Editing a nanobody against OmpR

The binder covers a largely helical surface of the transcriptional regulatory protein OmpR, from the Pseudomonas fluorescens group, along with neighboring loops. Methionine, isoleucine and alanine side chains lie there among several arginines. The binder is a nanobody of 117 residues.

Target sequence: MLAFDDWRLDMVSHRLFHIDGEEVILSGADFALLKLFLDHPQEILDRDTIGNATRGRDLMPLDRIVDMAVSRLRQRLRDTEKPPRLIRTVRGSGYQLAATVVASNGH

Starting binder: QVQLQESGGGLVQAGGSLRLSCAASGSISGIDFMGWYRQAPGKQRELVAVIDDVDTDYADSVKGRFTISRDNAKNTVYLQMDSLRPEDTAVYYCNAIKFDYYWGSYWGQGTQVTVSS

Predicted structure:
Amino acid sequence: MLAFDDWRLDMVSHRLFHIDGEEVILSGADFALLKLFLDHPQEILDRDTIGNATRGRDLMPLDRIVDMAVSRLRQRLRDTEKPPRLIRTVRGSGYQLAATVVASNGH
Amino acid sequence: QVQLQESGGGLVQAGGSLRLSCAASGSISGIDFMGWYRQAPGKQRELVAVIDDVDTDYADSVKGRFTISRDNAKNTVYLQMDSLRPEDTAVYYCNAIKFDYYWGSYWGQGTQVTVSS
Repeated sequence: MLAFDDWRLDMVSHRLFHIDGEEVILSGADFALLKLFLDHPQEILDRDTIGNATRGRDLMPLDRIVDMAVSRLRQRLRDTEKPPRLIRTVRGSGYQLAATVVASNGH
Repeated sequence: QVQLQESGGGLVQAGGSLRLSCAASGSISGIDFMGWYRQAPGKQRELVAVIDDVDTDYADSVKGRFTISRDNAKNTVYLQMDSLRPEDTAVYYCNAIKFDYYWGSYWGQGTQVTVSS
């Protein structure tokens, strides 16, 4: 279980829980992108890094797809203020998770 | 695993309209994004429009003229192309992106759109 901001992510089941008890459903792409940010807390990740994070054969420029994937993940995380506070846009550089990440040993 | 079949291309006069369709079949569970790219002779393939379950996006050159839409029951995406210009002449490719441990990108064979002046 990884804890960040008001969220807890179960890494085995891929289930996302808010501290208020609500479960939010993640697609495979949502989970993969969230995991990338949680593996790099507070690091600026450029679009190439995000687009290639789970590296298979990716032959196409993905900048617009990355931006849409981040936008979708922000909606799942209730990160909908302007500007977003949790997954921040770093102009000219990429995206950054503005939270510490804590591994939970299960209680 | 994902098969994409485009239809709707053809020859049209400038100012005219066409509607492209792309039907997805095969292992379509878990498709995250669908969209349209185009490639004119001697040019790089460029994004035209993309759609997911939340939003759409367009290349600047087609905004206000093209509309992407999706019928989830038929696993089909459409590109409505209005106010066509000769510069829109290209092969249009349907694309699906499925994110399952890897970015999987699937392409149709393309459909020719020719806009005469």

Positions are numbered sequentially along each chain, without an antibody numbering scheme. Every structure and outcome here is a computed view of the interface, and none is a laboratory measurement. Each variant is built on and compared with the parent sequence, meaning the best design so far. All edits are to the binder.

1. Is binding to the target diminished in the variant with D to N at position 32 and Y to I at position 58? Prediction: Yes, diminished. In CDR1, D32 forms a salt bridge with target R72, hydrogen bonds to S27 and rests against A29. In CDR2, Y58 bonds to target R64 through its backbone. The variant has no reliably placed complex. Asparagine lacks the charge for a salt bridge, a plausible cost, but either edit could be responsible.

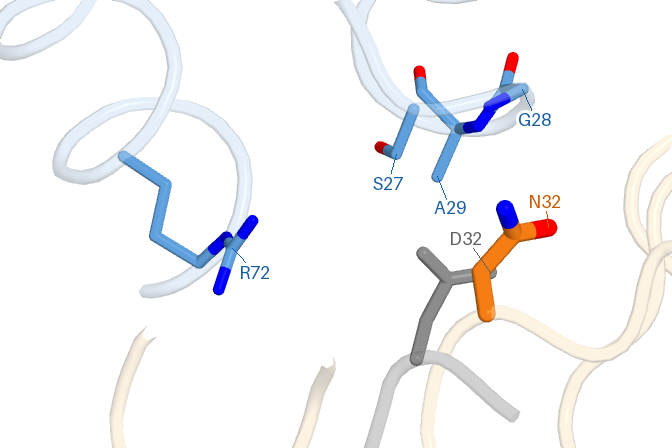
D to N at position 32 near target S27, A29 and R72, with the old side chain gray, the new one orange and target residues blue. Each close-up shows one of several predicted models, with close polar atoms joined by dashes; some don't hold up in repeat predictions, and the text doesn't count them.

2. Tell me if V to L at position 50, with D to N at position 55, compromises binding. Prediction: It doesn't; it strengthens it. Both sit in CDR2. V50 touches target I65 and M68, while L50 touches only M68. D55 merely grazes M68, whereas N55 lies against it and hydrogen bonds to target S71. A neutral amide may suit this greasy spot better than a charge, though neither edit is tested alone. Elsewhere the binder gains contacts with target L59, M60 and P61, while D32 leaves A29 and the salt bridges from D53 to target R72 and D60 to target R64 disappear. Both edits enter the parent sequence.

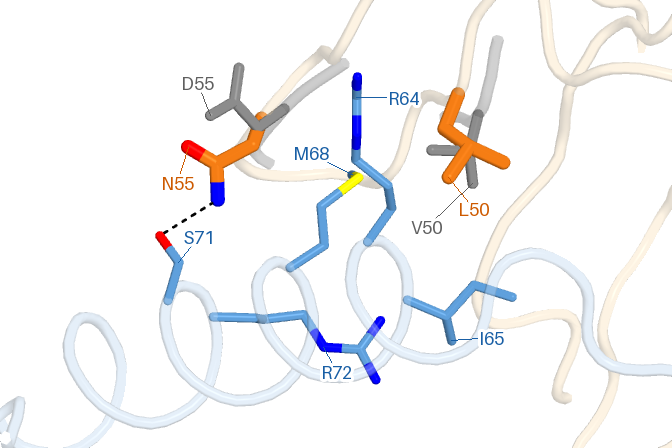
V to L at position 50 and D to N at position 55, with target I65, M68 and S71.

3. Is the variant with F to R at position 33 and A to R at position 59 worse at binding than the parent sequence? Prediction: Yes, it is much worse. F33 in CDR1 lies on target I65, M68 and A69, and A59 in CDR2 just brushes target R64. No dependable pose emerges. One edit brings charge to a hydrophobic patch and the other puts arginine near arginine, so both are suspect.

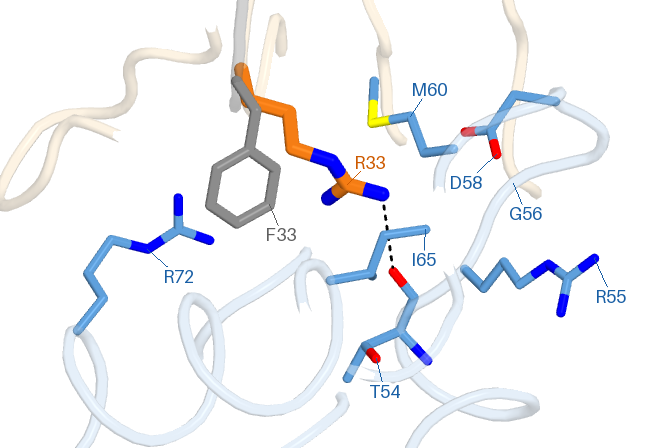
F to R at position 33, with target T54, M60, I65 and R72.

4. After D to K at position 100, how well does this binder bind? Prediction: Probably far less well than before. D100 in CDR3 has no stable contact with the target, yet the variant cannot be placed with confidence. The contacts do not explain this. Reversing the charge might disturb the loop or be unfavorable near an arginine-rich surface.

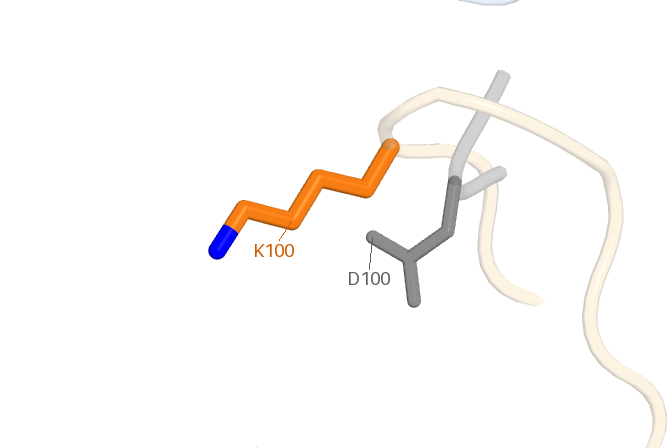
D to K at position 100, with no target residue close enough to be drawn.

5. Label the variant with F to R at position 99 and S to G at position 105 as gain, loss, or neutral for binding. Prediction: Loss, and a large one. In CDR3, F99 covers target G28, A29 and A32, while S105 only skims target R57 and D58. The variant's pose is uncertain. Arginine seems a poor substitute for a flat ring on these small residues, although glycine could also loosen the loop.

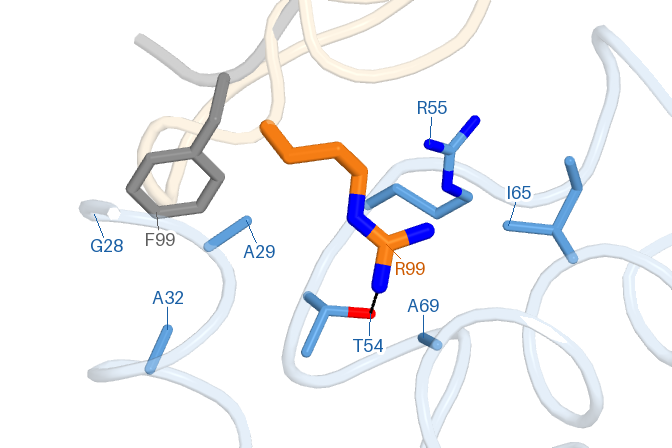
F to R at position 99, with target G28, A29 and A32.

6. Would one anticipate the variant with F to R at position 33 and F to Y at position 99 to bind less well than the parent sequence? Prediction: Yes, much weaker binding is anticipated. R33 hydrogen bonds to the backbone of target T54 but gives up the packing on I65, M68 and A69. Y99 keeps only G28 of its three target partners. Binder Y37, I97 and W103 also lose contacts with target M60, I65 and L59, respectively. One new hydrogen bond apparently cannot repay so much lost packing.

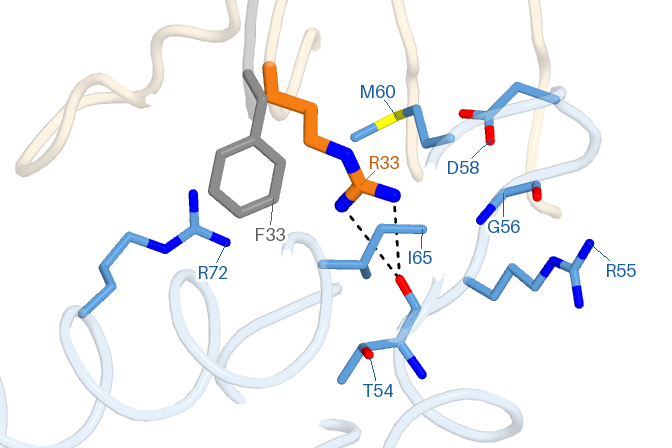
F to R at position 33, with target T54, M60 and I65.

7. Is binding diminished in the variant with D to S at position 32? Prediction: Yes, greatly diminished. In the parent sequence, D32 meets target R72 through a salt bridge, a backbone hydrogen bond and packing. With serine, no convincing pose is found. This lone edit suggests that a short, neutral hydroxyl cannot replace the acid facing R72.

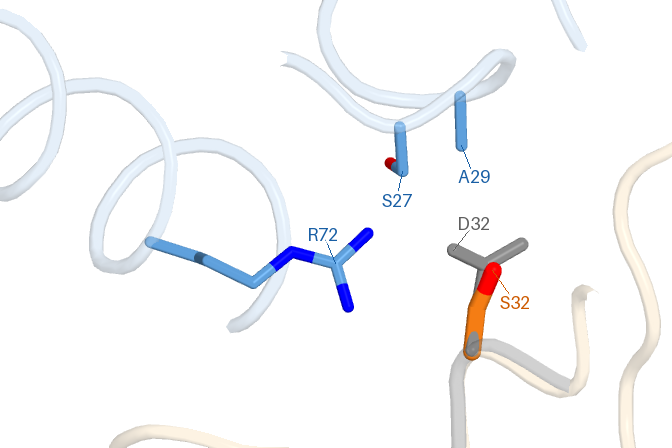
D to S at position 32, laid onto the earlier design's pose, with target S27, A29 and R72.

8. Tell me if G to S at position 104 compromises binding. Prediction: No, binding is intact, at about the same level. Neither residue makes a lasting target contact from this CDR3 position, which seems to have room for a small side chain. The parent sequence keeps its glycine.

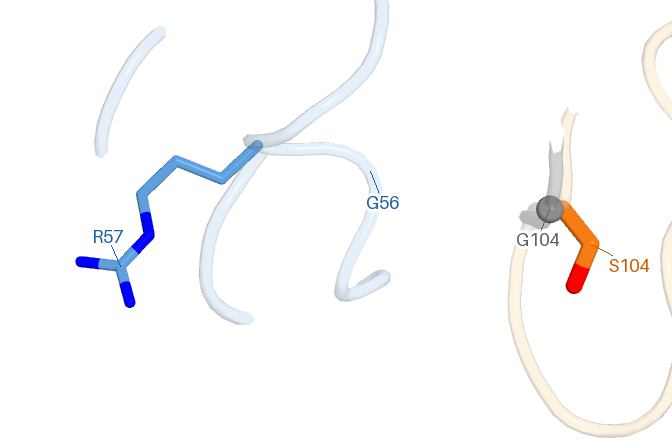
G to S at position 104, with target G56 and R57.

9. Is the variant with W to F at position 103 and G to R at position 104 worse at binding than the parent sequence? Prediction: Yes, it is worse. W103 in CDR3 touches target A29, T54, L59, I65 and A69, and its backbone bonds to those of T54 and R57. F103 touches just A29, T54 and R55, without those bonds. R104 finds no steady partner, though binder Y37 gains target P61. The smaller ring probably fills the site less well, but the added charge may contribute.

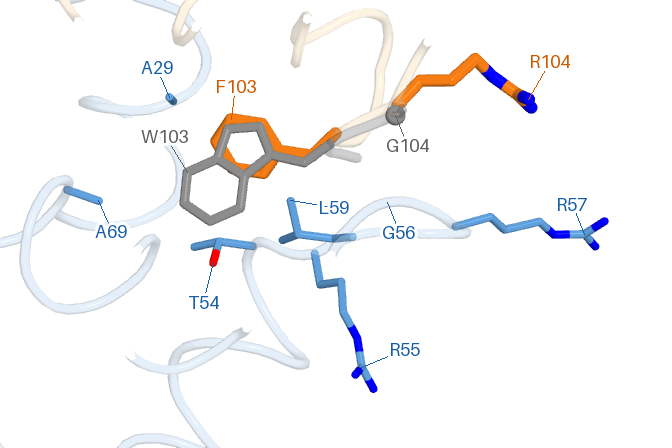
W to F at position 103 and G to R at position 104, with target A29, T54, R55 and L59.

10. After D to E at position 32 and K to I at position 98, how well does this binder bind? Prediction: Probably better than before. E32 retains the salt bridge and backbone hydrogen bond to target R72. It adds hydrogen bonds to target S27 and the backbone of A29, and leans on A29, while binder F33 takes over the packing against R72. Position 98 in CDR3 has no steady contact before or after. The longer acid's reach is an appealing explanation, but removing the lysine's charge could also help. Both edits are carried forward.

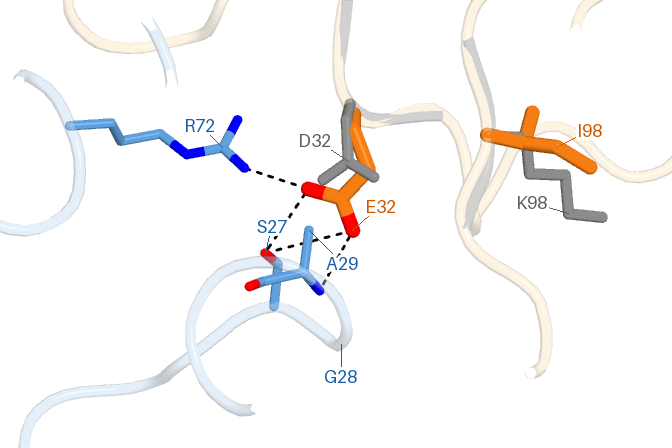
D to E at position 32 and K to I at position 98, with target S27, A29 and R72.

11. Label the variant with L to F at position 50 and F to L at position 99 as gain, loss, or neutral for binding. Prediction: A large loss. In the current parent sequence, L50 touches target I65 and M68, and F99 covers G28, A29 and A32. The variant has no trustworthy pose. Both edits preserve hydrophobicity, so shape probably matters at one site or both.

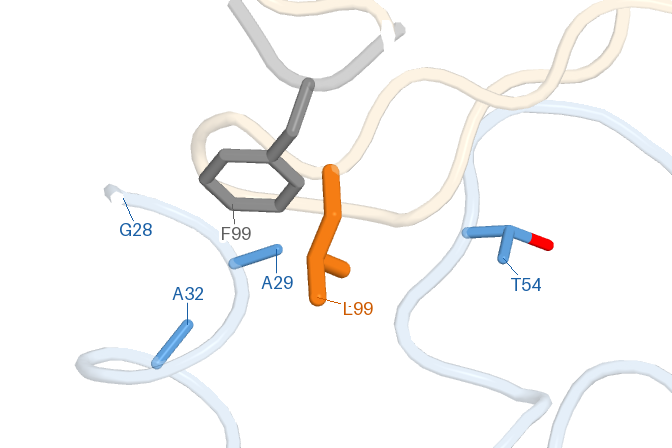
F to L at position 99, with target G28, A29, A32 and T54.

12. Would one anticipate the variant with V to R at position 54 and F to A at position 99 to bind less well than the parent sequence? Prediction: Yes, far weaker binding is anticipated. V54 in CDR2 rests against target R72 and Q75. The variant cannot be positioned reliably. Arginine might repel R72, and alanine lacks the ring that covers target G28, A29 and A32; their effects cannot be separated.

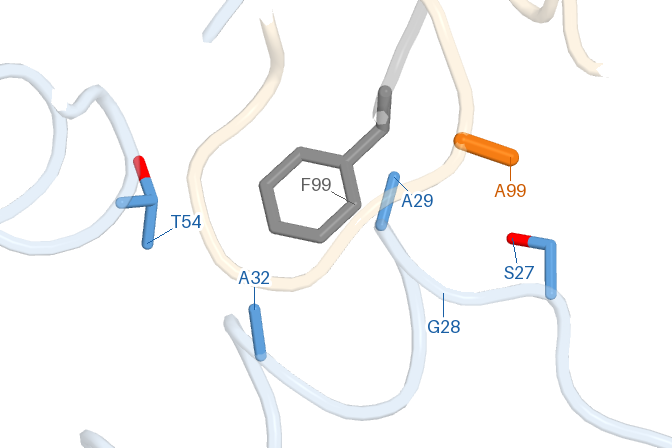
F to A at position 99, with target G28, A29 and A32.

13. Is binding diminished in the variant with E to R at position 32 and F to T at position 99? Prediction: Yes, sharply diminished. The first edit replaces the acid paired with target R72 by a like charge. The second swaps the ring over target G28, A29 and A32 for a small polar group. Either might explain why the pose is unresolved.

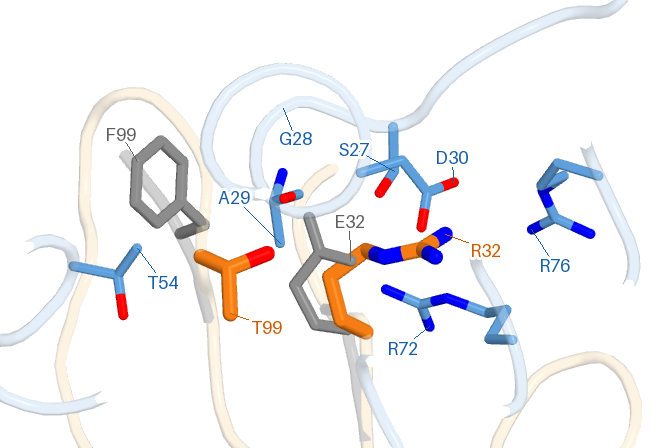
E to R at position 32 and F to T at position 99, laid onto the earlier design's pose, with target G28, A29 and R72.

14. Tell me if E to A at position 32 compromises binding. Prediction: Yes, binding is severely compromised, and no clear pose results. Alanine can supply neither the salt bridge to target R72 nor side-chain hydrogen bonds to S27 and A29. Together with the serine variant, this points to a need for an acid here.

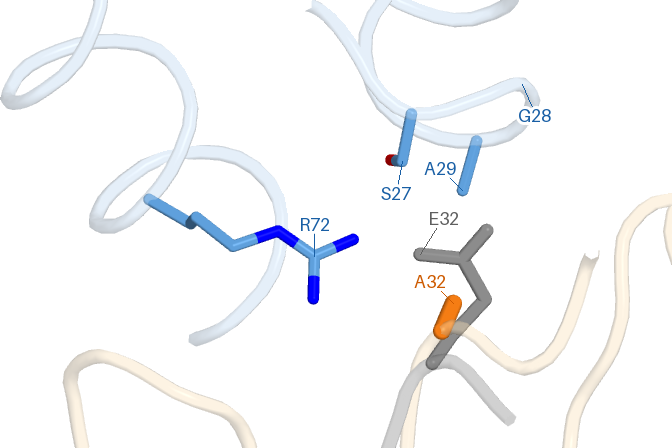
E to A at position 32, with target S27, A29 and R72.

15. Is the variant with F to Y at position 33 and L to P at position 50 worse at binding than the parent sequence? Prediction: Yes, it is far worse. F33 and L50 share target I65 and M68, with F33 also reaching A69 and R72. The variant's placement is unreliable. Tyrosine may bury a hydroxyl, and proline may distort the strand, so tyrosine cannot be judged alone.

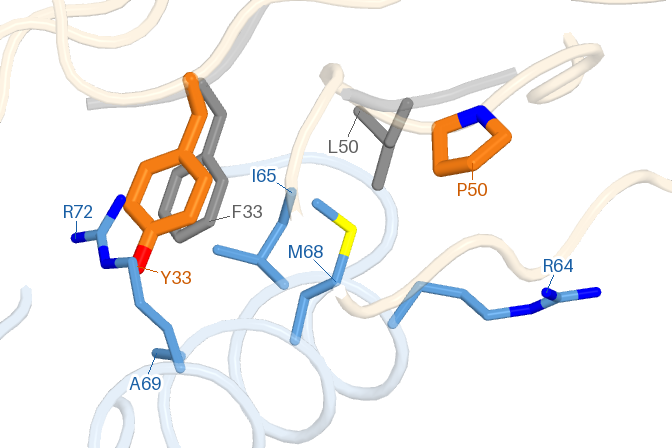
F to Y at position 33 and L to P at position 50, laid onto the earlier design's pose, with target I65, M68 and A69.

16. After G to S at position 30, how well does this binder bind? Prediction: Probably better than before. This CDR1 position has no steady target contact with either residue, and binder L50 and I97 lose contacts with target I65 and L59, respectively. The contacts do not account for the gain. Serine, less flexible than glycine, may steady the loop bearing E32 and F33. The edit joins the parent sequence.

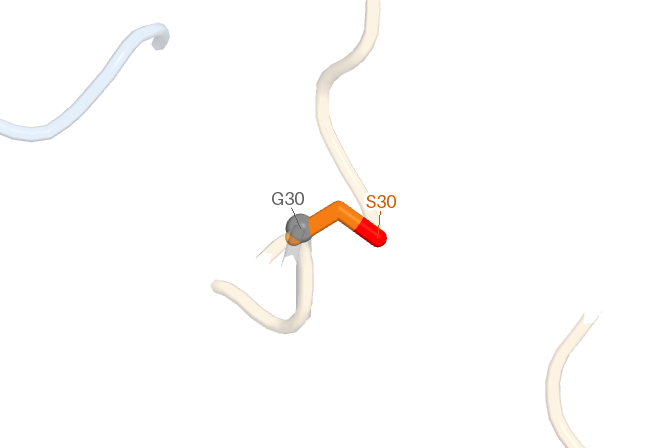
G to S at position 30, with no target residue near enough to be drawn.

17. Label the variant with N to G at position 55 and F to Y at position 99 as gain, loss, or neutral for binding. Prediction: Loss, by a wide margin. G55 lacks the hydrogen bond of N55 to target S71 and hardly reaches M68. Y99 still covers target G28, A29 and A32, and binder Y37 gains target P61. The contacts point toward position 55, but tyrosine also appears in the large loss of variant 6, so its hydroxyl may share the blame.

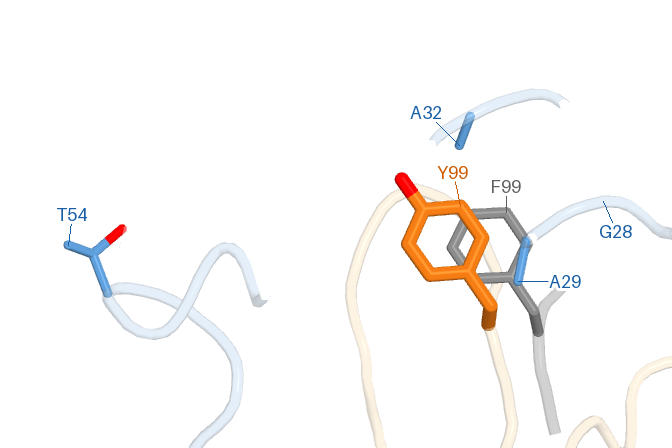
F to Y at position 99, with target G28, A29, A32 and T54.

18. Would one anticipate the variant with F to R at position 99 to bind less well than the parent sequence? Prediction: Yes, much weaker binding is anticipated, with no well-defined pose. Unlike variant 5, this isolates the arginine. Target G28, A29 and A32 offer no charge to pair with it, and probably suit a flat, nonpolar ring much better.

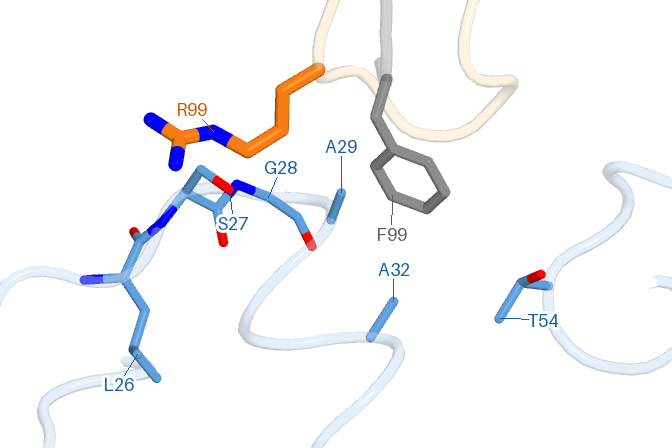
F to R at position 99, laid onto the earlier design's pose, with target G28, A29 and A32.

19. Is binding diminished in the variant with F to W at position 99? Prediction: Yes, diminished. W99 retains target G28, A29 and A32 and adds T54, while binder I97 regains target L59. The extra contacts do not explain the decline. The larger ring may fit less comfortably, since touching more residues need not mean packing better.

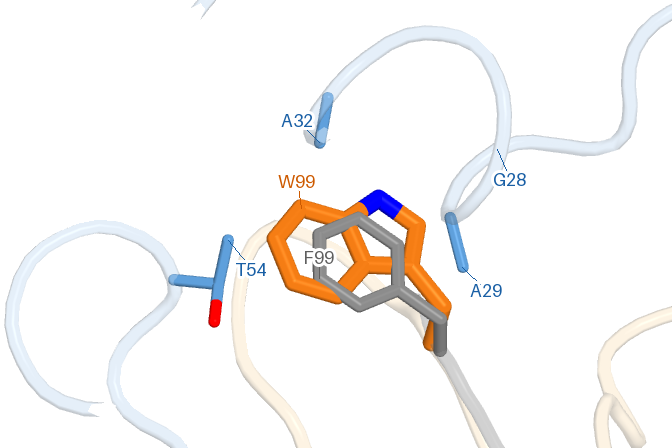
F to W at position 99, with target G28, A29, A32 and T54.

The best design overall is variant 16. It carries G to S at position 30, D to E at position 32, V to L at position 50, D to N at position 55 and K to I at position 98. Its interface is confidently modelled, and it is predicted to bind far better than the starting binder.

Final binder: QVQLQESGGGLVQAGGSLRLSCAASGSISSIEFMGWYRQAPGKQRELVALIDDVNTDYADSVKGRFTISRDNAKNTVYLQMDSLRPEDTAVYYCNAIIFDYYWGSYWGQGTQVTVSS

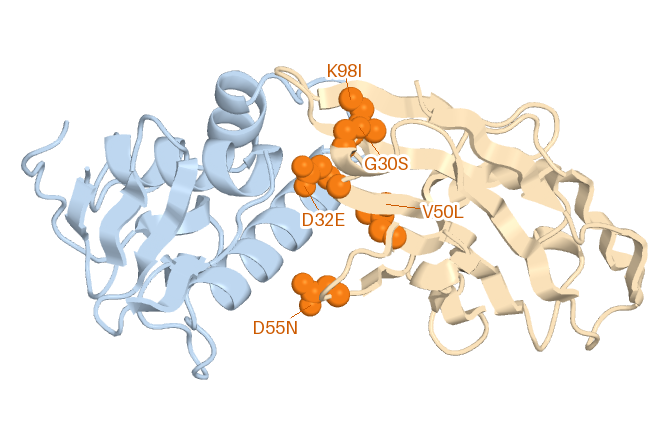
The whole final complex, with the target pale blue, the binder pale orange and side chains that differ from the start as orange spheres.

What does this target want from a binder? The predictions favor a hydrophobic center bordered by acids. Binder F33 covers target I65, M68 and A69, with L50 on M68 and I97 on I65. N55 adds a neutral hydrogen-bonding group beside target M68 and S71. In CDR3, W103 spans target A29 and the stretch from T54 to L59, while framework Y37 and L47 meet target M60 and P61. Around the edge, binder E32 and D52 pair with target R72, D53 with R76, and D57 with R64.

The clearest preferences, backed by single edits, are an acid at position 32 and phenylalanine at position 99, over target G28, A29 and A32. Support for F33, L50, N55 and W103 comes from contacts and paired edits, so it is less certain. Away from direct contact, the predictions favor serine at position 30 and aspartate over lysine at position 100. They argue against removing the acid at position 32, resizing the ring at position 99, or adding positive charge: every variant that introduces arginine or lysine is predicted to bind less well, though most carry a second edit.